Researcher: The target is prefoldin subunit beta from Candidatus Pacearchaeota, possibly just one domain of it. The starting design is an 85-residue minibinder.

Target sequence: MDQEKIQELQVLERNLQNFSMQRQAFQMELNEAENALNEIKNSSSDIYKMTGTIMIKADKEKTVKELEEKKKLLEMRISSIEKQESLVSSNAEKIRKEIEKDKK

Starting binder: SGISLADAEYGIKNALKNLKRARGKGELVITKDRLKRYIRQFKVVVKNGDRELIEEGLEEFSKIIKANPDDEELVEAWEEVLEAL

Where does the binder sit?

Modeller: The site combines the target's strands around Tyr48, Met50 and Met55, a loop bearing Ser43, Ser45 and Asp46, and helical residues including Glu32, Glu39 and Lys70. The binder's own strand pairs with the target's, with backbone hydrogen bonds from binder Leu28 and Ile30 to target Met50 and Tyr48, respectively. All structures and binding effects discussed here are computed, and none is measured.

Researcher: What does D71E do to the starting design?

Modeller: Predicted binding is essentially unchanged. Binder Asp71, in a loop, hydrogen bonds to target Tyr48. The longer glutamate keeps that bond and also rests against the tyrosine, while a few contacts shift elsewhere. Either acid seems to serve, and the starting design stays.

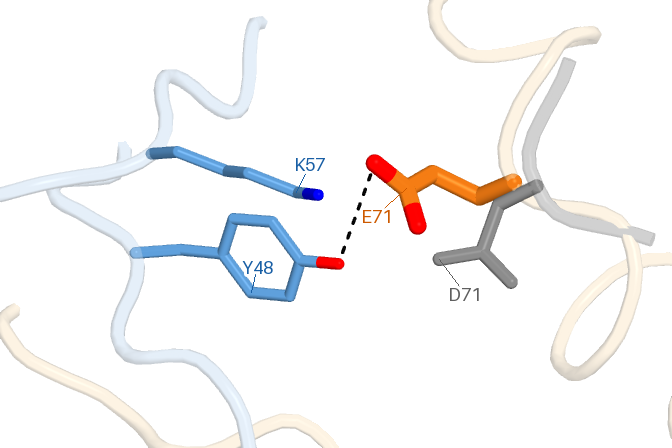
D71E near target Tyr48 and Lys57, with the old binder laid onto the new pose, the old side chain in gray, the new one in orange and target residues in blue. Here and below, any dashes link polar atoms that lie close in one sampled model; a bond that most other predictions lack is treated as absent in the text.

Researcher: How about D33E+L35I?

Modeller: This candidate is predicted to bind worse. Both positions are in the binder's second helix. Asp33 hydrogen bonds to target Ser43 and, through its backbone, Ser45, whereas glutamate merely lies against Ser45. At binder position 35, leucine contacts target Tyr48, but isoleucine contacts Met55 instead. Either the lost bonds or the altered packing could be responsible, and neither replacement is kept.

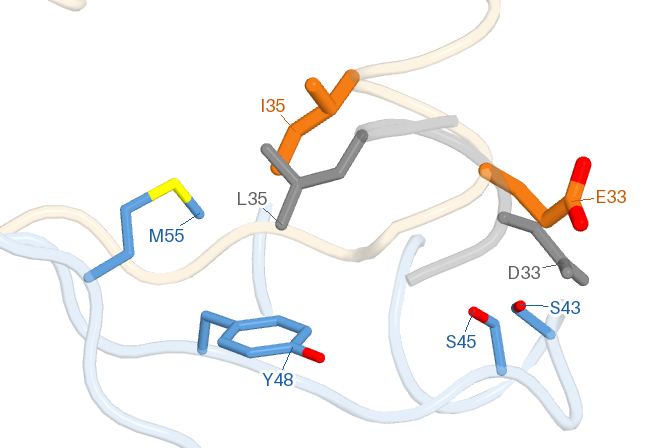
D33E+L35I with target Ser43, Ser45, Tyr48 and Met55.

Researcher: And I30L, in the binder's strand?

Modeller: Predicted binding is stronger. Leucine keeps the backbone bond to target Tyr48 and the contact with Met55, though it gives up isoleucine's packing against Tyr48. Nearby, binder Lys32 gains a salt bridge to target Asp46. Branching farther from the backbone may let the strand settle more comfortably, but that is an inference. This becomes the best design so far.

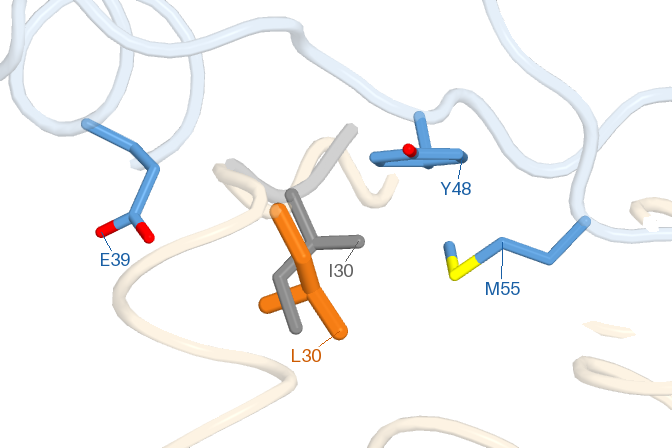
I30L with target Glu39, Tyr48 and Met55.

Researcher: What happens with E72P?

Modeller: The replacement is predicted to be harmless, with no real gain. Position 72 is in the binder's fourth helix, and neither residue makes a lasting contact with the target. Proline often disrupts helices, but it may be tolerated this near the start of one. Glutamate stays.

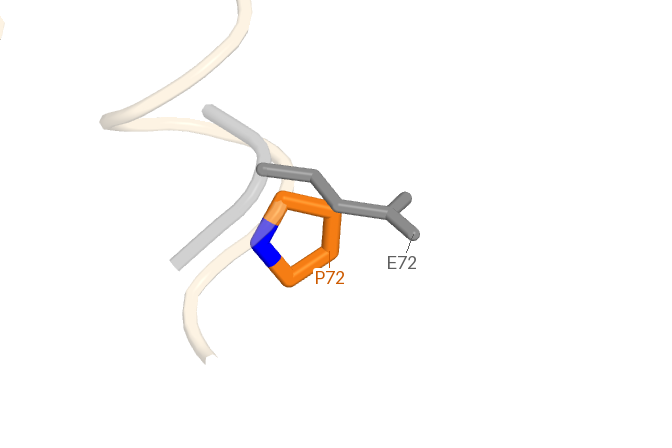
E72P, with no target residue close enough to be drawn.

Researcher: What about K32N, in the second helix?

Modeller: Predicted binding is much weaker. Asparagine preserves the backbone bonds to target Ser45 and Asp46, still lies against Tyr48, and even adds a hydrogen bond to it. However, this short, neutral side chain cannot form lysine's salt bridge to Asp46, and binder Leu28 also loses contact with target Met55. The new bond apparently cannot make up for lysine's charge and reach, so Lys32 stays.

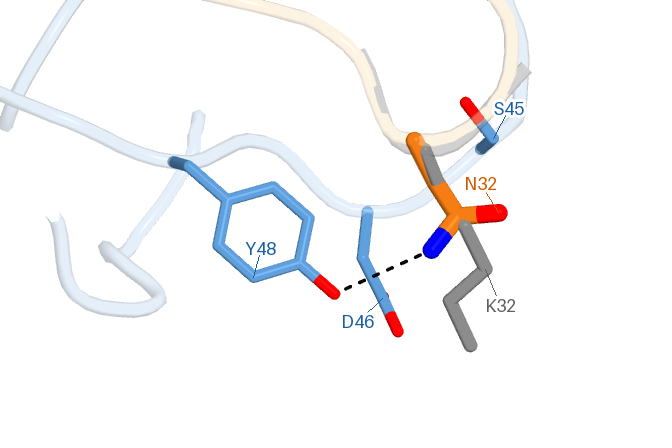
K32N with target Ser45, Asp46 and Tyr48.

Researcher: How does L19F fare?

Modeller: It is expected to reduce affinity. Leu19, in the binder's first helix, sits against target Met55. Phenylalanine contacts Met50 instead, while binder Leu35 picks up a contact with Met55. Aromatic rings often suit methionine, but this one may be too bulky for the space. The candidate is set aside.

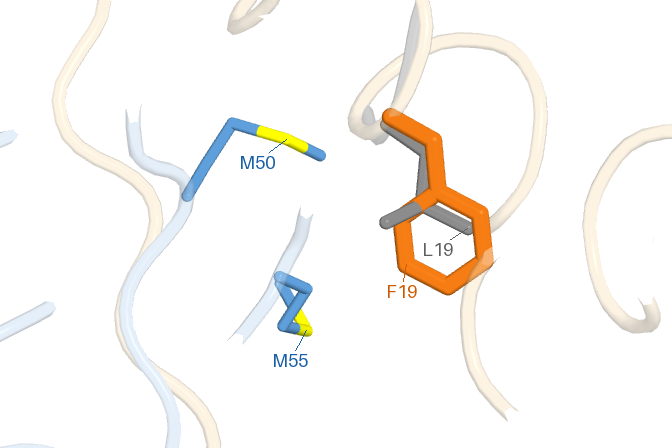
L19F with target Met50 and Met55.

Researcher: And N68F?

Modeller: Predicted binding is greatly reduced. Asn68, in a binder loop, rests against target Tyr48 and hydrogen bonds to the backbone of Met55 and Lys57. Phenylalanine touches Tyr48 and Met55 but has no polar group to make those bonds. Farther away, binder Arg23 and Gly24 lose their bonds to the backbone of target Thr53 and Gly52, respectively. Exposed target backbone probably needs a polar partner here, and Asn68 is retained.

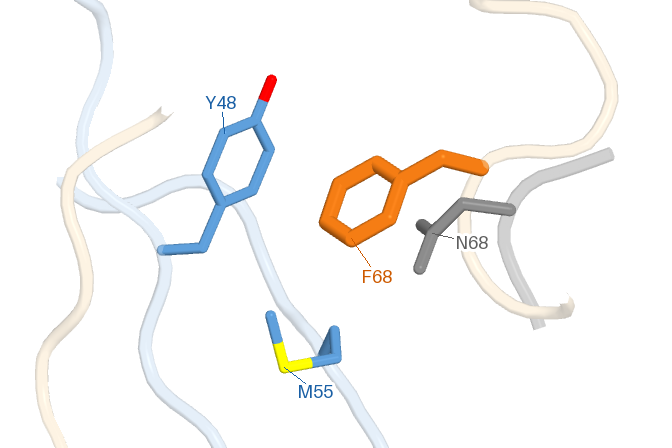
N68F with target Tyr48 and Met55, the old binder laid onto the new pose.

Researcher: What does L19V give?

Modeller: The candidate is predicted to bind about as well as the best design so far. The smaller valine loses leucine's contact with target Met55 and only grazes Met50. That contact therefore looks dispensable in this setting, and binder position 19 seems to accept a smaller side chain more readily than a larger one. Leucine stays.

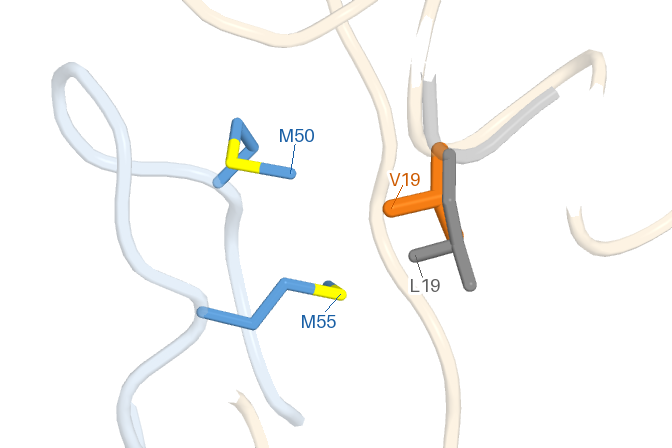
L19V with target Met50 and Met55.

Researcher: What is the effect of E27I, in the loop before the binder's strand?

Modeller: It is expected to enhance affinity. Glutamate forms a salt bridge with target Lys70 and a backbone hydrogen bond to Glu32. Isoleucine keeps the backbone bond and nestles against target Glu29, Glu32, Ala33 and Lys70. Charged residues have nonpolar stems that a hydrophobic side chain can cover, and removing an acid beside the target's glutamates may also ease repulsion. E27I joins I30L in the best design so far.

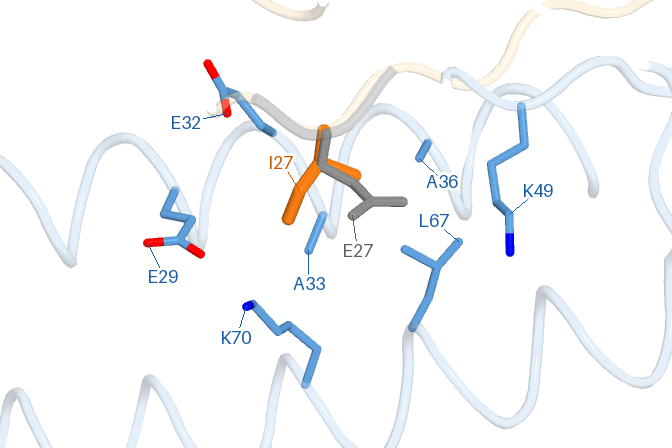
E27I with target Glu29, Glu32, Ala33 and Lys70 among its neighbours.

Researcher: How does L19F+L30R compare?

Modeller: Predicted binding is weaker. Binder Phe19 now touches both Met50 and Met55 of the target. Binder Arg30 keeps leucine's backbone bond to Tyr48 and contact with Met55, and adds a salt bridge to target Glu32. Yet binder Arg21 loses its own bridge to Glu32, and Ile27 loses its bond to Glu32 and contact with Ala33. The new arginine may simply displace existing partners. Since L19F alone is predicted to be harmful, the arginine's share is uncertain. Neither is kept.

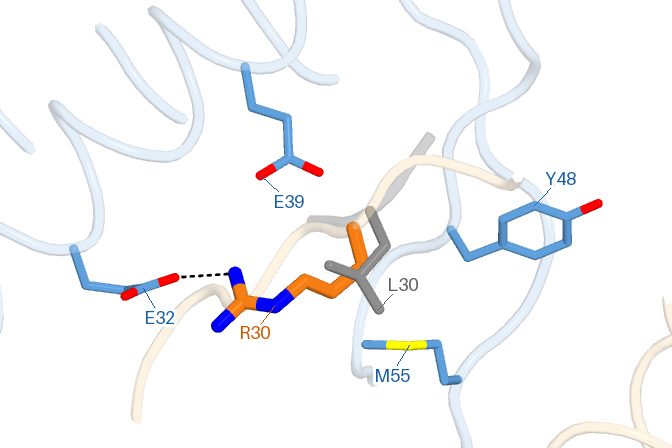
L30R with target Glu32, Glu39, Tyr48 and Met55.

Researcher: What about A67W, in the binder's third helix?

Modeller: Predicted binding is about the same. Alanine only brushes target Ile54, Met55 and Ile56, while tryptophan settles against Ile54. There seems to be room for the ring, but the added hydrophobic contact brings no clear benefit, so alanine remains.

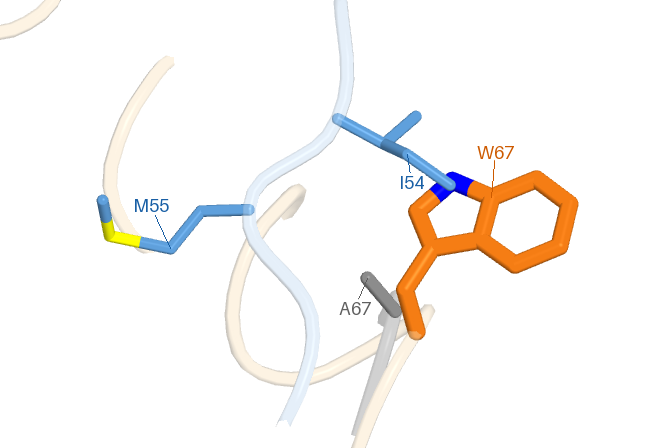
A67W with target Ile54 and Met55.

Researcher: And K32Y+N68H?

Modeller: The pair is predicted to be very harmful. Binder Tyr32 keeps the backbone bonds and the contact with target Tyr48, but loses the salt bridge to Asp46. Binder His68 touches target Tyr48 and Ile56 and still bonds to the backbone of Met55, though no longer to Lys57. Binder Asp71 also loses its bond to Tyr48, and the strand sheds some packing. The blame cannot be divided, but these polar losses echo those with K32N and N68F. Both replacements are dropped.

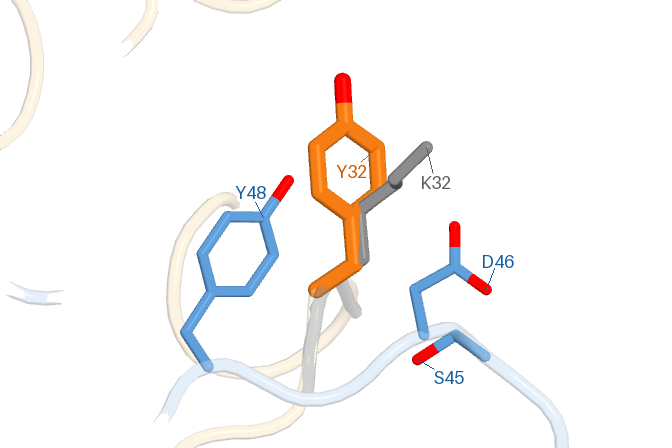
K32Y with target Ser45, Asp46 and Tyr48.

Researcher: What does R34W do in the second helix?

Modeller: This candidate is predicted to bind worse. Binder Arg34 lies along target Glu39 and forms a salt bridge with it, whereas tryptophan scarcely reaches it. Binder Thr31 also loses its hydrogen bonds and packing with Glu39. The bulky ring probably disturbs the polar contacts around this glutamate, and it is not adopted.

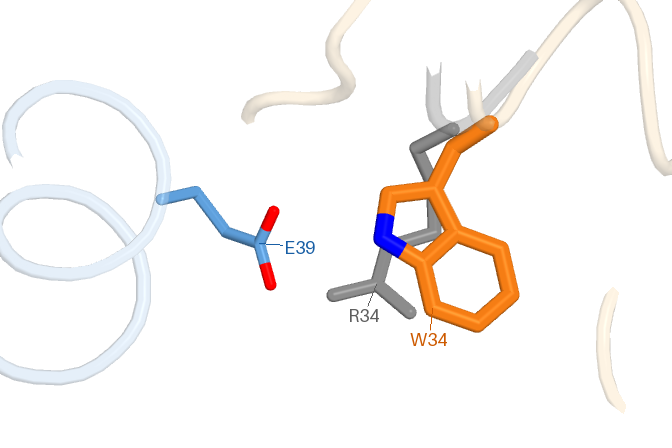
R34W with target Glu39.

Researcher: How about R21H+R34S?

Modeller: Predicted binding is improved. In the binder's first helix, histidine replaces Arg21's salt bridge to target Glu32 with a hydrogen bond. Serine makes the same exchange at target Glu39. Shorter side chains may lose less freedom on binding while still satisfying the acids, though the contacts do not settle the reason, and neither replacement can be credited alone. Together with R34W, this suggests that binder position 34 needs a polar contact more than a charge. Both enter the best design so far.

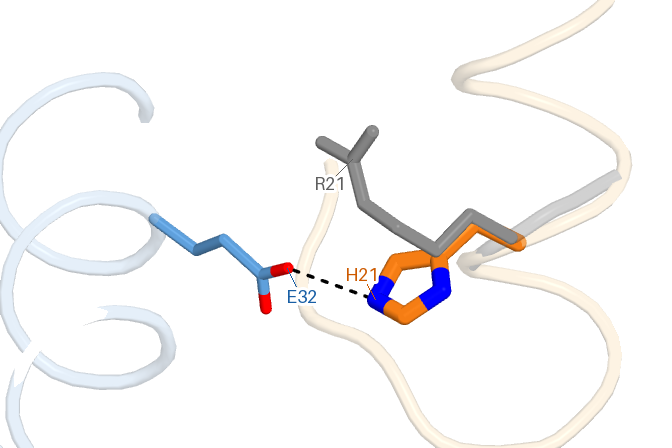
R21H with target Glu32.

Researcher: What comes of L19V+G26A?

Modeller: Predicted binding is far weaker. Binder Val19 only skims target Met50 and Met55. In the binder's loop, Gly26 lightly touches target Glu32, and alanine brushes Met50 as well, while binder Arg23 loses contact with Met50. L19V alone is predicted to be harmless in an earlier design, so suspicion falls on G26A, perhaps because the loop needs a backbone shape that glycine adopts easily. The combination could also be responsible, and neither is carried forward.

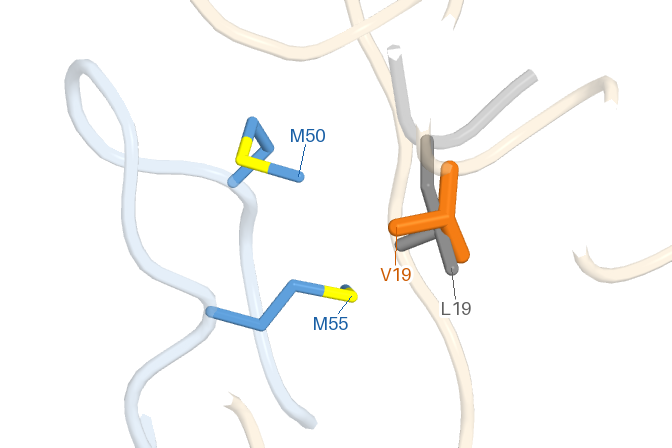
L19V with target Met50 and Met55.

Researcher: And L28D, in the binder's strand?

Modeller: It is expected to reduce affinity sharply. Aspartate keeps both the backbone bond to target Met50 and the contact with Met55, so the contacts alone do not explain this. A likely cause is the cost of burying a charge against methionine, and aspartate is also a poor strand former. Leu28 stays.

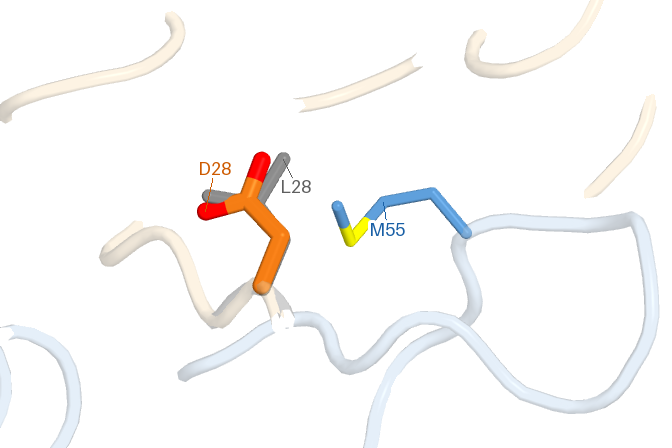
L28D with target Met55.

Researcher: Which design is best overall?

Modeller: The one carrying R21H+E27I+I30L+R34S. It is predicted to bind far better than the starting design, and its interface is modelled with confidence.

Final binder: SGISLADAEYGIKNALKNLKHARGKGILVLTKDSLKRYIRQFKVVVKNGDRELIEEGLEEFSKIIKANPDDEELVEAWEEVLEAL

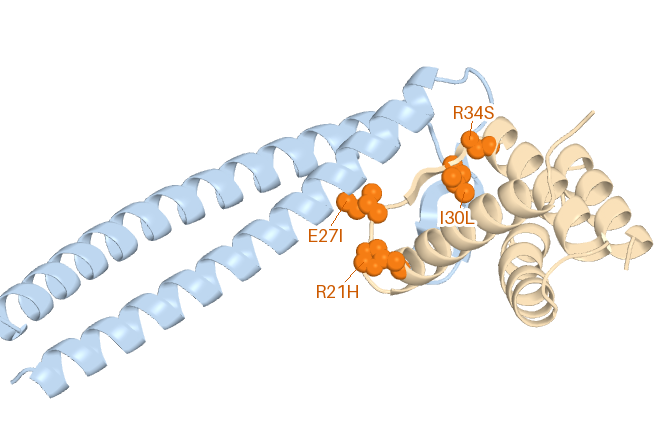
The whole final complex, with the target in pale blue, the binder in pale orange and the side chains that differ from the start as orange spheres.

Researcher: What does this target want from a binder?

Modeller: The predictions favor a hydrophobic binder strand paired with the target's Tyr48 and Met50, with leucines at 28 and 30 against target Met55. Just before the strand, they favor isoleucine at 27 against the target's helices, and probably glycine at 26.

Around that core, they favor well-placed polar groups: binder Lys32 for target Asp46, Asn68 for the backbone of Met55 and Lys57, and probably Asp33 for the loop serines. Target Glu32 and Glu39 appear well served by hydrogen bonds from binder His21 and Ser34, the latter alongside Thr31. Binder positions 67, 71 and 72 tolerate the replacements tried.

The predictions argue against an acid at binder position 28, large rings at 19, 34 or 68, and giving up the lysine at 32. They also suggest that an added contact is worth little when it displaces the polar bonds already holding the interface.